Client: The target is an SRPBCC domain-containing protein from Pseudotabrizicola.

Target sequence: MSGRTITLSRLIAAPVARVWRCWTDPTLLPQWFGPEGFTCQTHEIDLRQGGHWIFDMTGPDGKVWPNRHRYTRMEAPHRLEFLLDSGADDEAASEVVMTLTAEGDATRIRYAMTFPSLAARSMAVGFGAVDLGHQTLAKLSVMASTGSLAR

Starting minibinder: RRRRRFRLDFRNVSEVLRFLRRLLAIMGGRMPANQQRFLREFIEDFERNREDSREAFEFLQDMARLLVRMFRRFARAARRRR

Modelled complex:
């Protein structure tokens, strides 16, 4: 059994296509991704199967966390898979599977992150990854409901 | 700067726990208070339970490697900005 996984779920008041665009439009993804108070600074972005997103996240305290997503599977509009690490080649990556399912006019997102080890999961959970992940999905929900954020 | 300051050649659980305590004492101030508290409590719980299994040893070694890599990446990110 994989005890190395954290799974988050949220119902988003937006159609599947709109939530999908938030994940796959290079002008949108960096605007919302990350917990509250975090910003993204993109170095390279190519949101396609086989592409990547190399970026830094800057937290509210000014600390900078390098990040790399490597997109291994993109099946529009319902399934995205990527490897997540800091960009160091000697690092074992976490694996993310994100799925979108229509529930009426809304979208159910499931975001499953599988860590490379039990220690990695334990550390992430102890550092607050579940709460921080929910914050990230809340920002996605706001972005996907663009009528209220029209600018 | 000080590459290889933290050796990762462990023989048993006790050595890994001592390493984790030292790492937290030296570098813990570079992390948020909640993370530092979690790690301190984790180490204390592990010592109290006295687990000395192969699984415990592997788990702690993985944790030690992850923490060292985290601190190294933090330093590298600062350099890449300049």
């Amino acid at each position: 059994m994989s005890g190395r996984t954290i799974t988050l779920s949220r119902l988003i008041a937006a159609p599947v296509a709109r939530v999908w665009r938030c994940w796959t439009d290079p002008t949108l993804l960096p605007q919302w991704f990350g917990p509250e108070g975090f910003t993204c600074q993109t170095h390279e972005i190519d949101l396609r199967q086989g592409g990547h997103w190399i970026f830094d996240m800057t937290g509210p305290d000014g600390k900078v966390w390098p990040n790399r997503h490597r997109y291994t599977r993109m099946e529009a509009p319902h399934r995205l898979e990527f490897l997540l690490d800091s960009g160091a080649d000697d690092e074992a990556a976490s694996e993310v599977v994100m799925t979108l399912t229509a529930e009426g006019d809304a979208t159910r997102i499931r975001y499953a992150m599988t860590f490379p080890s039990l220690a990695a999961r334990s550390m992430a959970v102890g550092f607050g990854a579940v709460d921080l992940g929910h914050q990230t999905l809340a920002k996605l929900s706001v972005m996907a409901s663009t009528g209220s954020l029209a600018r | 700067r000080r590459r290889r300051r933290f050796r990762l050649d462990f023989r048993n659980v006790s050595e890994v726990l001592r390493f984790l305590r030292r790492l937290l004492a030296i570098m813990g101030g570079r992390m948020p208070a909640n993370q530092q508290r979690f790690l301190r409590e984790f180490i204390e719980d592990f010592e109290r339970n006295r687990e000395d299994s192969r699984e415990a040893f592997e788990f702690l070694q993985d944790m030690a490697r992850l923490l060292v890599r985290m601190f190294r990446r933090f330093a590298r990110a600062a350099r890449r900005r300049r």

Consultant: All structures and binding effects here, however plausible, are computed rather than measured.

Client: What do Met70Phe and Ala77Asn do to the binder?

Consultant: Predicted binding is about the same, so the starting design remains the baseline. Both sit in helix 3. Met70 only grazes the target's Phe127, whereas Phe70 rests against it and Trp65. Ala77 brushes the target's Val64, while Asn77 hydrogen-bonds to that residue's backbone and meets Lys63. These added contacts bring no clear benefit.

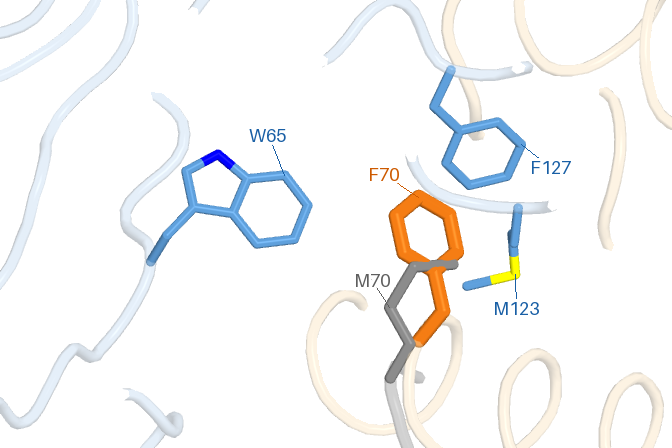
Met70Phe near target Trp65, Met123 and Phe127, with the old side chain gray, the new one orange and target residues blue. Dashes in these pictures mark polar contacts in a single prediction; a bond that most other predictions lack is treated as absent in the text.

Client: What about Asn34Lys, Leu39Ala, Met63Glu and Arg73Ala?

Consultant: This mutant is a far poorer predicted binder and cannot be placed reliably on the target. In the baseline, Leu39 lies against target Phe127, and Arg73 forms a hydrogen bond to target Ser86 and a salt bridge with Glu91. Alanines would probably forfeit those interactions, while Glu63 would bring charge beside the target's nonpolar Ala119.

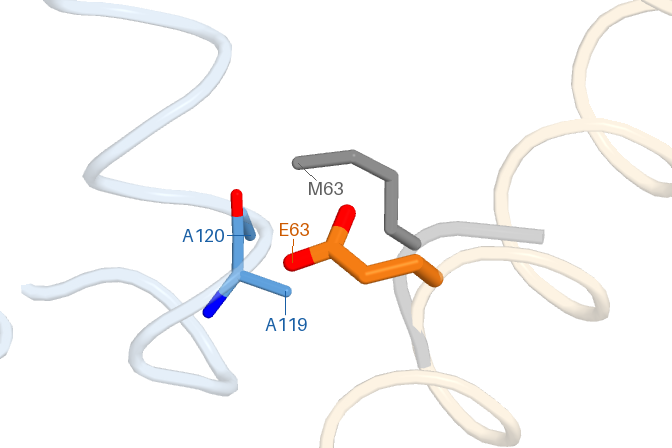
Met63Glu, overlaid on the baseline pose, near target Ala119 and Ala120.

Client: How do Asp62Gly and Leu66Glu fare?

Consultant: They are predicted to weaken binding greatly. Leu66 in helix 3 covers the target's Ala119, Ala120 and Met123. Glu66 still reaches the latter two, but its charge is ill suited to that surface, and glycine may loosen the helix. Farther along, binder Arg69 loses its hydrogen bond to the backbone of target Asp90, and binder Arg73 loses its salt bridge.

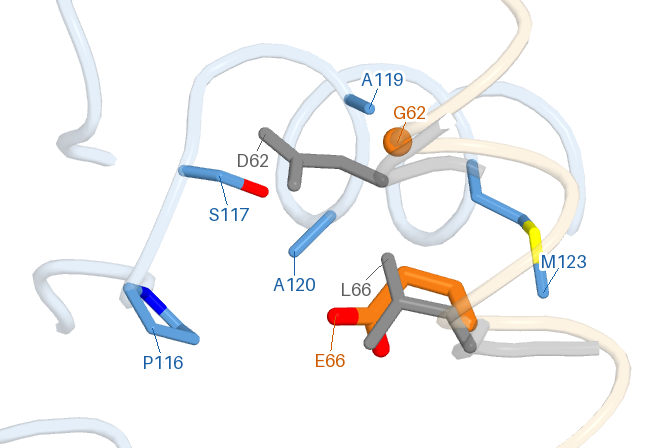
Leu66Glu and Asp62Gly beside target Ser117, Ala119, Ala120 and Met123.

Client: And Phe38Leu with Leu67Phe?

Consultant: The calculation strongly disfavors them and finds no dependable bound arrangement. Phe38 in helix 2 normally sits on target Gly126 and Phe127, and Leu67 in helix 3 meets target Met123. Both replacements are still hydrophobic, which suggests that shape matters, though either could be responsible.

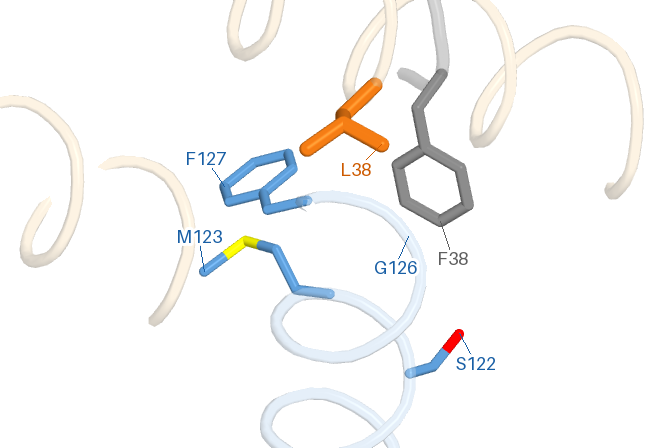
Phe38Leu, superimposed on the baseline pose, with target Met123, Gly126 and Phe127.

Client: What happens with Leu66Phe and Arg81Tyr?

Consultant: Predicted binding falls sharply, leaving the binder's placement uncertain. Its loop residue Arg81 only skims target Val64, so position 66 is the likelier cause. A rigid ring may not fit where leucine nestles against the target's Ala119, Ala120 and Met123.

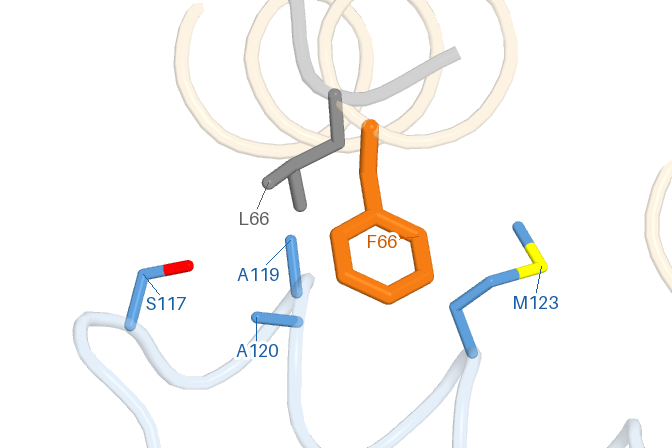
Leu66Phe alongside target Ala119, Ala120 and Met123.

Client: Suppose the mutations are Leu66Ala and Leu67Tyr.

Consultant: That gives a much poorer predicted binder, with no trustworthy model of the complex. Both leucines contact target Met123 in the baseline. Alanine would cover less of this patch, and tyrosine would add bulk and a hydroxyl that needs a partner.

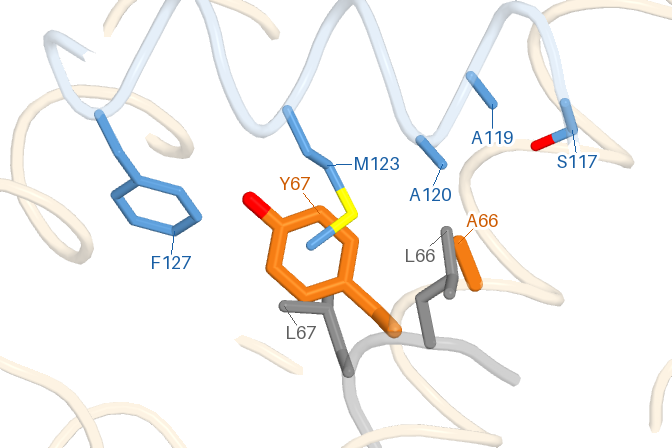
Leu66Ala and Leu67Tyr near target Ala119, Ala120, Met123 and Phe127.

Client: How about Arg30Gln, Leu39Gln, Phe74Val and Arg76Phe?

Consultant: The set is heavily disfavored by the calculation, and no clear binding mode emerges. Binder Arg30 has only a glancing contact with target Lys63, and binder Phe74 and Arg76 have no consistent partner. That makes Leu39Gln a reasonable suspect, since it swaps the hydrocarbon against target Phe127 for a polar amide.

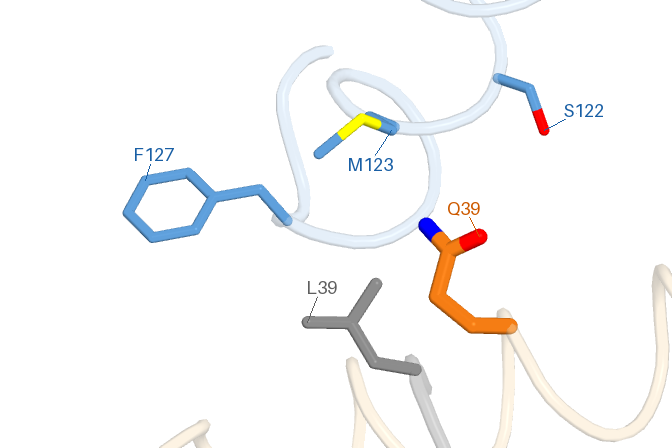
Leu39Gln with target Ser122, Met123 and Phe127.

Client: What comes of Pro32Ala, Asn34Arg, Met63Phe and Ala77Asn?

Consultant: Together they are predicted to strengthen binding, and all four enter the baseline. In helix 2, Asn34 scarcely reaches target Phe127, but the longer, positive Arg34 forms a salt bridge with target Asp131. In helix 3, Met63 just brushes target Ala119, whereas Phe63 lies against both Ala119 and Met123, extending the hydrophobic cover. Either could explain the gain, though neither is tested alone. Loop position 32 has no stable contact before or after, and position 77 still only grazes target Val64.

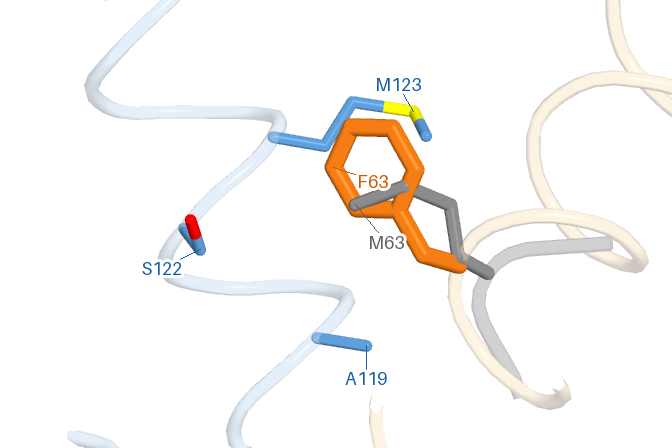
Met63Phe beside target Ala119, Ser122 and Met123.

Client: What do Phe38Glu and Phe63Gln do from there?

Consultant: They are expected to weaken binding severely, and the binder finds no convincing position. The mutant gives up one ring on target Gly126 and Phe127 and another on Ala119 and Met123. Charged or polar replacements would probably pay to shed water there and get little back.

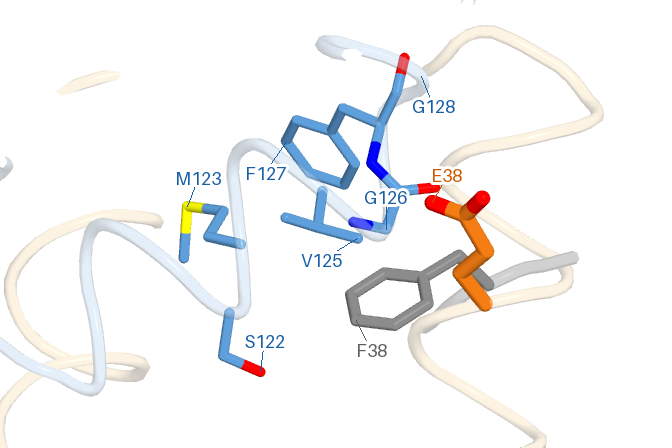
Phe38Glu, overlaid on the baseline pose, near target Met123, Gly126 and Phe127.

Client: And Ala25Glu plus Leu66Pro?

Consultant: The calculation strongly disfavors this pair, yielding no reliable complex. Ala25 in helix 1 makes no lasting target contact. Proline at 66 lacks the backbone hydrogen a helix needs, so it could distort helix 3 as well as remove leucine from target Ala119, Ala120 and Met123.

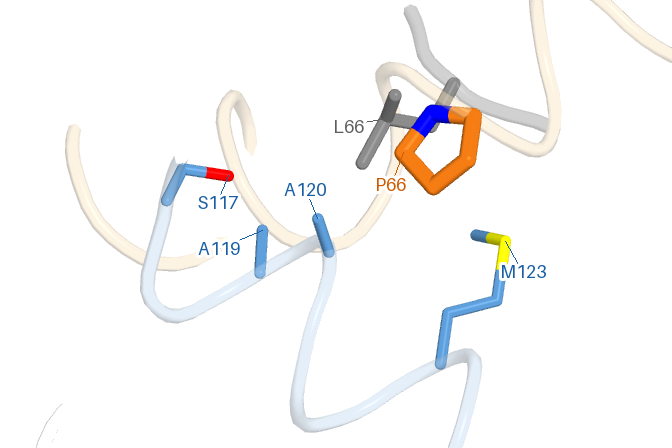
Leu66Pro, placed on the baseline pose, with target Ala119, Ala120 and Met123.

Client: Where do Leu39Tyr and Asp62Asn lead?

Consultant: To a far poorer predicted binder, whose docking is unresolved. Binder Asp62 is only lightly in touch with target Ser117 and Ala119, and asparagine is similar in size. More plausibly, tyrosine is too large or polar for leucine's place against target Phe127.

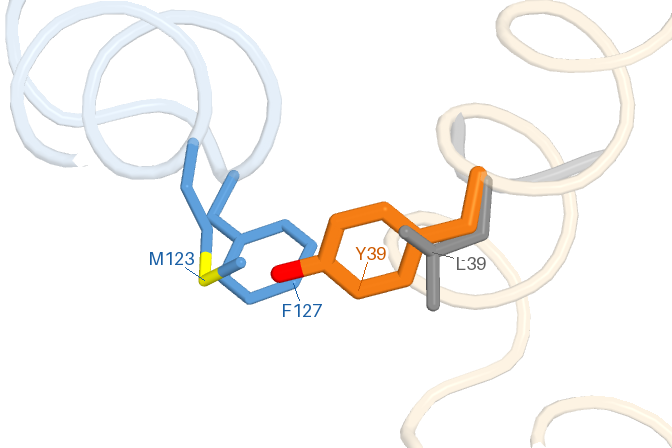
Leu39Tyr next to target Met123 and Phe127.

Client: What about Ala33Pro with Met70Phe?

Consultant: This mutant is favored by the calculation and becomes the baseline. Met70 by now rests on target Phe127, and Phe70 spans both that ring and Trp65. Binder Arg73 also gains contact with Trp65, and binder Asn77 with target Lys63 and Val64. Position 33 has no steady partner either way, though proline may suit the start of helix 2. Since Met70Phe gives no clear gain in the earlier mutant, the benefit may come from Pro33 or depend on the surrounding mutations.

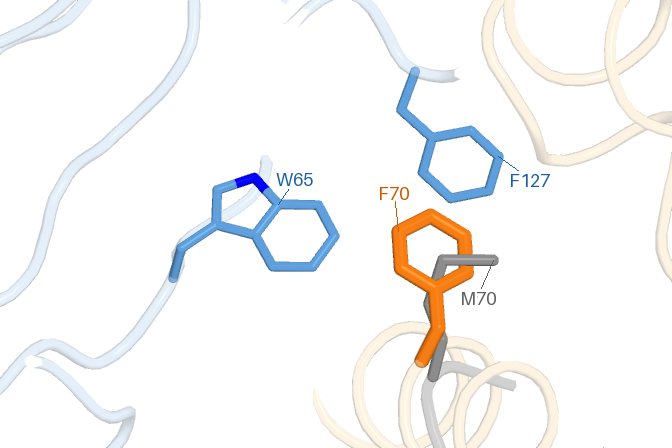
Met70Phe with target Trp65 and Phe127.

Client: How do Leu67Glu and Arg81Gln compare?

Consultant: Binding is predicted to be much weaker, with no well-defined pose. The binder's Arg81 merely skims target Asp61, while its Leu67 lies against target Met123. Putting a carboxylate into that hydrophobic contact is the more likely problem.

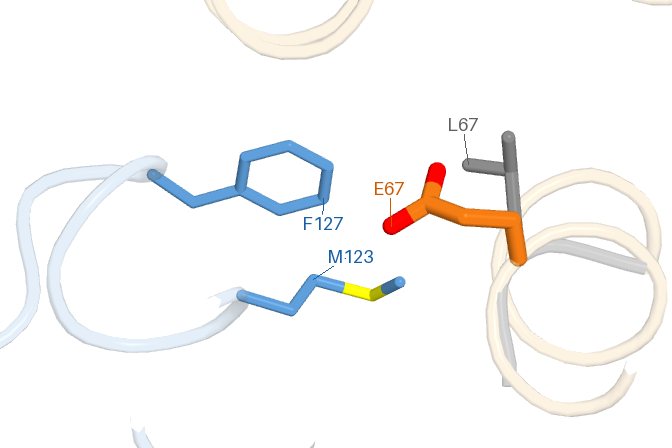
Leu67Glu, superimposed on the baseline pose, near target Met123 and Phe127.

Client: Take Phe63Tyr, Leu66Ala, Leu67Ile and Asn77Leu.

Consultant: They make a much poorer predicted binder that cannot be positioned with confidence. The first three alter side chains gathered around target Met123. Leucine at 77 also lacks the amide with which asparagine can hydrogen-bond to the backbone of target Val64. Their separate costs are unknown.

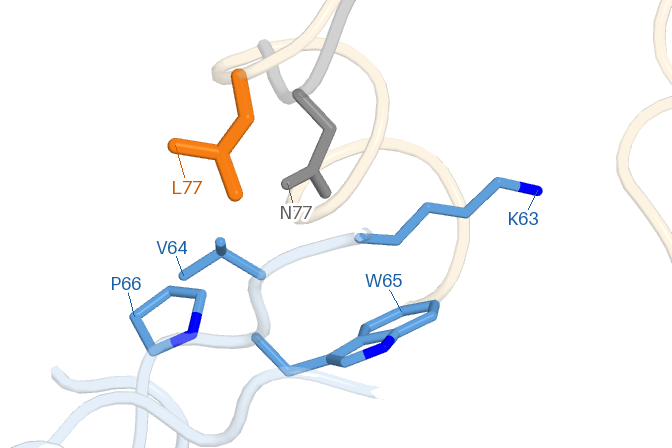
Asn77Leu beside target Lys63, Val64, Trp65 and Pro66.

Client: What is the effect of Arg5Gly and Asn12Ser?

Consultant: The calculation is essentially indifferent, so the baseline stays. Neither loop position engages the target consistently, before or after. Binder Arg73 slips off target Trp65, and binder Asn77 off target Lys63, suggesting that those particular contacts are dispensable.

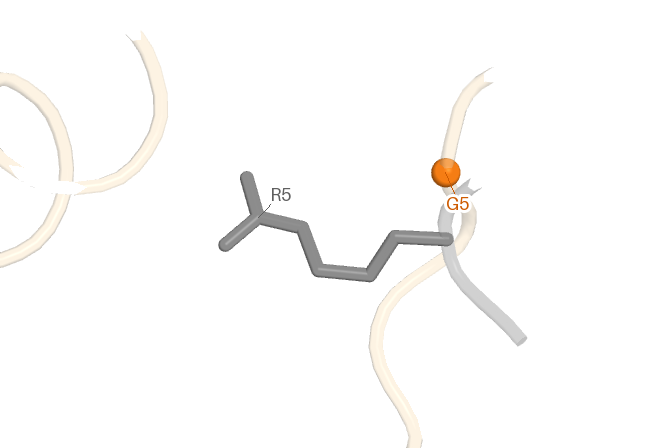
Arg5Gly, with no target residue close enough to draw.

Client: And Leu39Val with Phe59Trp?

Consultant: They are predicted to weaken binding. Val39 still meets target Phe127, and Trp59 in helix 3 covers target Leu118, Ala119 and Ser122 as phenylalanine does. However, binder Phe63 loses its hold on target Ala119, and binder Asn77 on target Lys63. The altered sizes may shift how the helices sit.

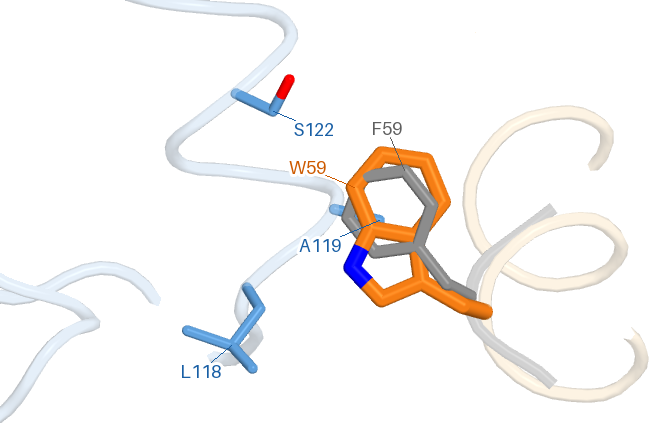
Phe59Trp alongside target Leu118, Ala119 and Ser122.

Client: What do Glu44Ala and Phe74Leu give?

Consultant: A better predicted binder, so both are kept. Leu74 in helix 3 lies against target Lys63 and Trp65, as Phe74 does in the baseline, and the binder's loop residue Arg80 gains contact with target Val64. Position 44 in helix 2 has no regular target contact in either form. A smaller side chain at 74 may let the helix end settle, and alanine may stabilize helix 2, but the contacts do not establish the cause.

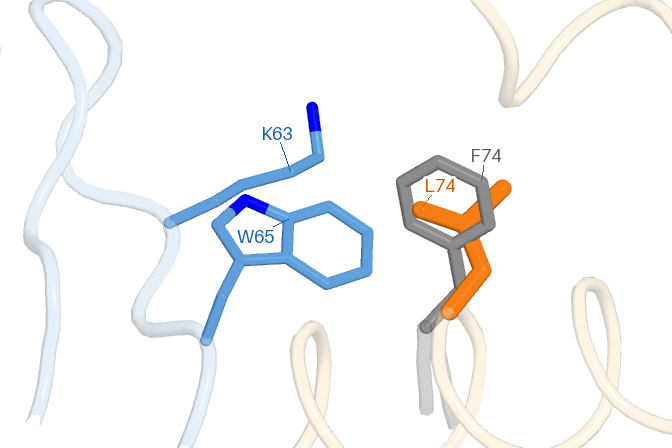
Phe74Leu near target Lys63 and Trp65.

Client: Which design comes out best overall?

Consultant: That one, a far better predicted binder than the start, with a confidently modelled interface. It carries Pro32Ala, Ala33Pro, Asn34Arg, Glu44Ala, Met63Phe, Met70Phe, Phe74Leu and Ala77Asn.

Final sequence: RRRRRFRLDFRNVSEVLRFLRRLLAIMGGRMAPRQQRFLREFIADFERNREDSREAFEFLQDFARLLVRFFRRLARNARRRR

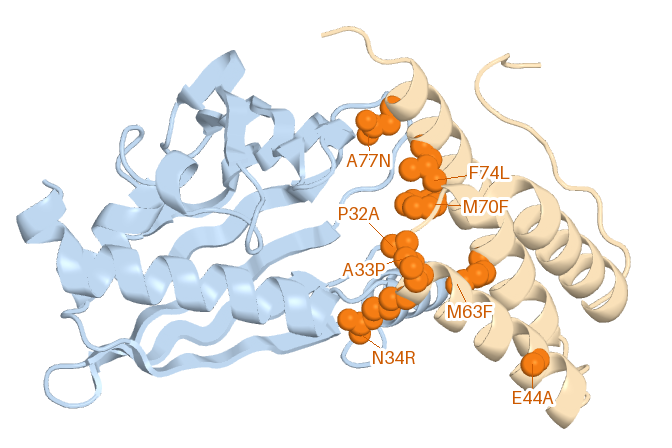
The final complex, with the target pale blue, the binder pale orange and side chains that differ from the start as orange spheres.

Client: So what does this target want from a binder?

Consultant: The predictions favor a closely fitted hydrophobic face over the target's Leu118 to Phe127 stretch. Binder Met31, Gln35, Phe38 and Leu39 gather around target Phe127, while binder Phe59, Phe63, Leu66 and Leu67 cover the patch around target Ala119 and Met123. The preferred pattern is phenylalanine at 38, 59 and 63 and leucine at 39, 66 and 67, with a ring at 70 linking target Phe127 and Trp65, and leucine beside it at 74.

At the edges, the favored design has a positive side chain at 34 for target Asp131 and an amide at 77 for the backbone of target Val64. The starting polar contacts of binder Arg69 and Arg73 are absent from it, so they appear optional.

The predictions argue against charged or polar groups on the hydrophobic face, glycine or proline within helix 3, and resizing the side chains at 38, 39, 59, 66 and 67. Every mutant combines mutations, so these preferences for individual positions remain inferences.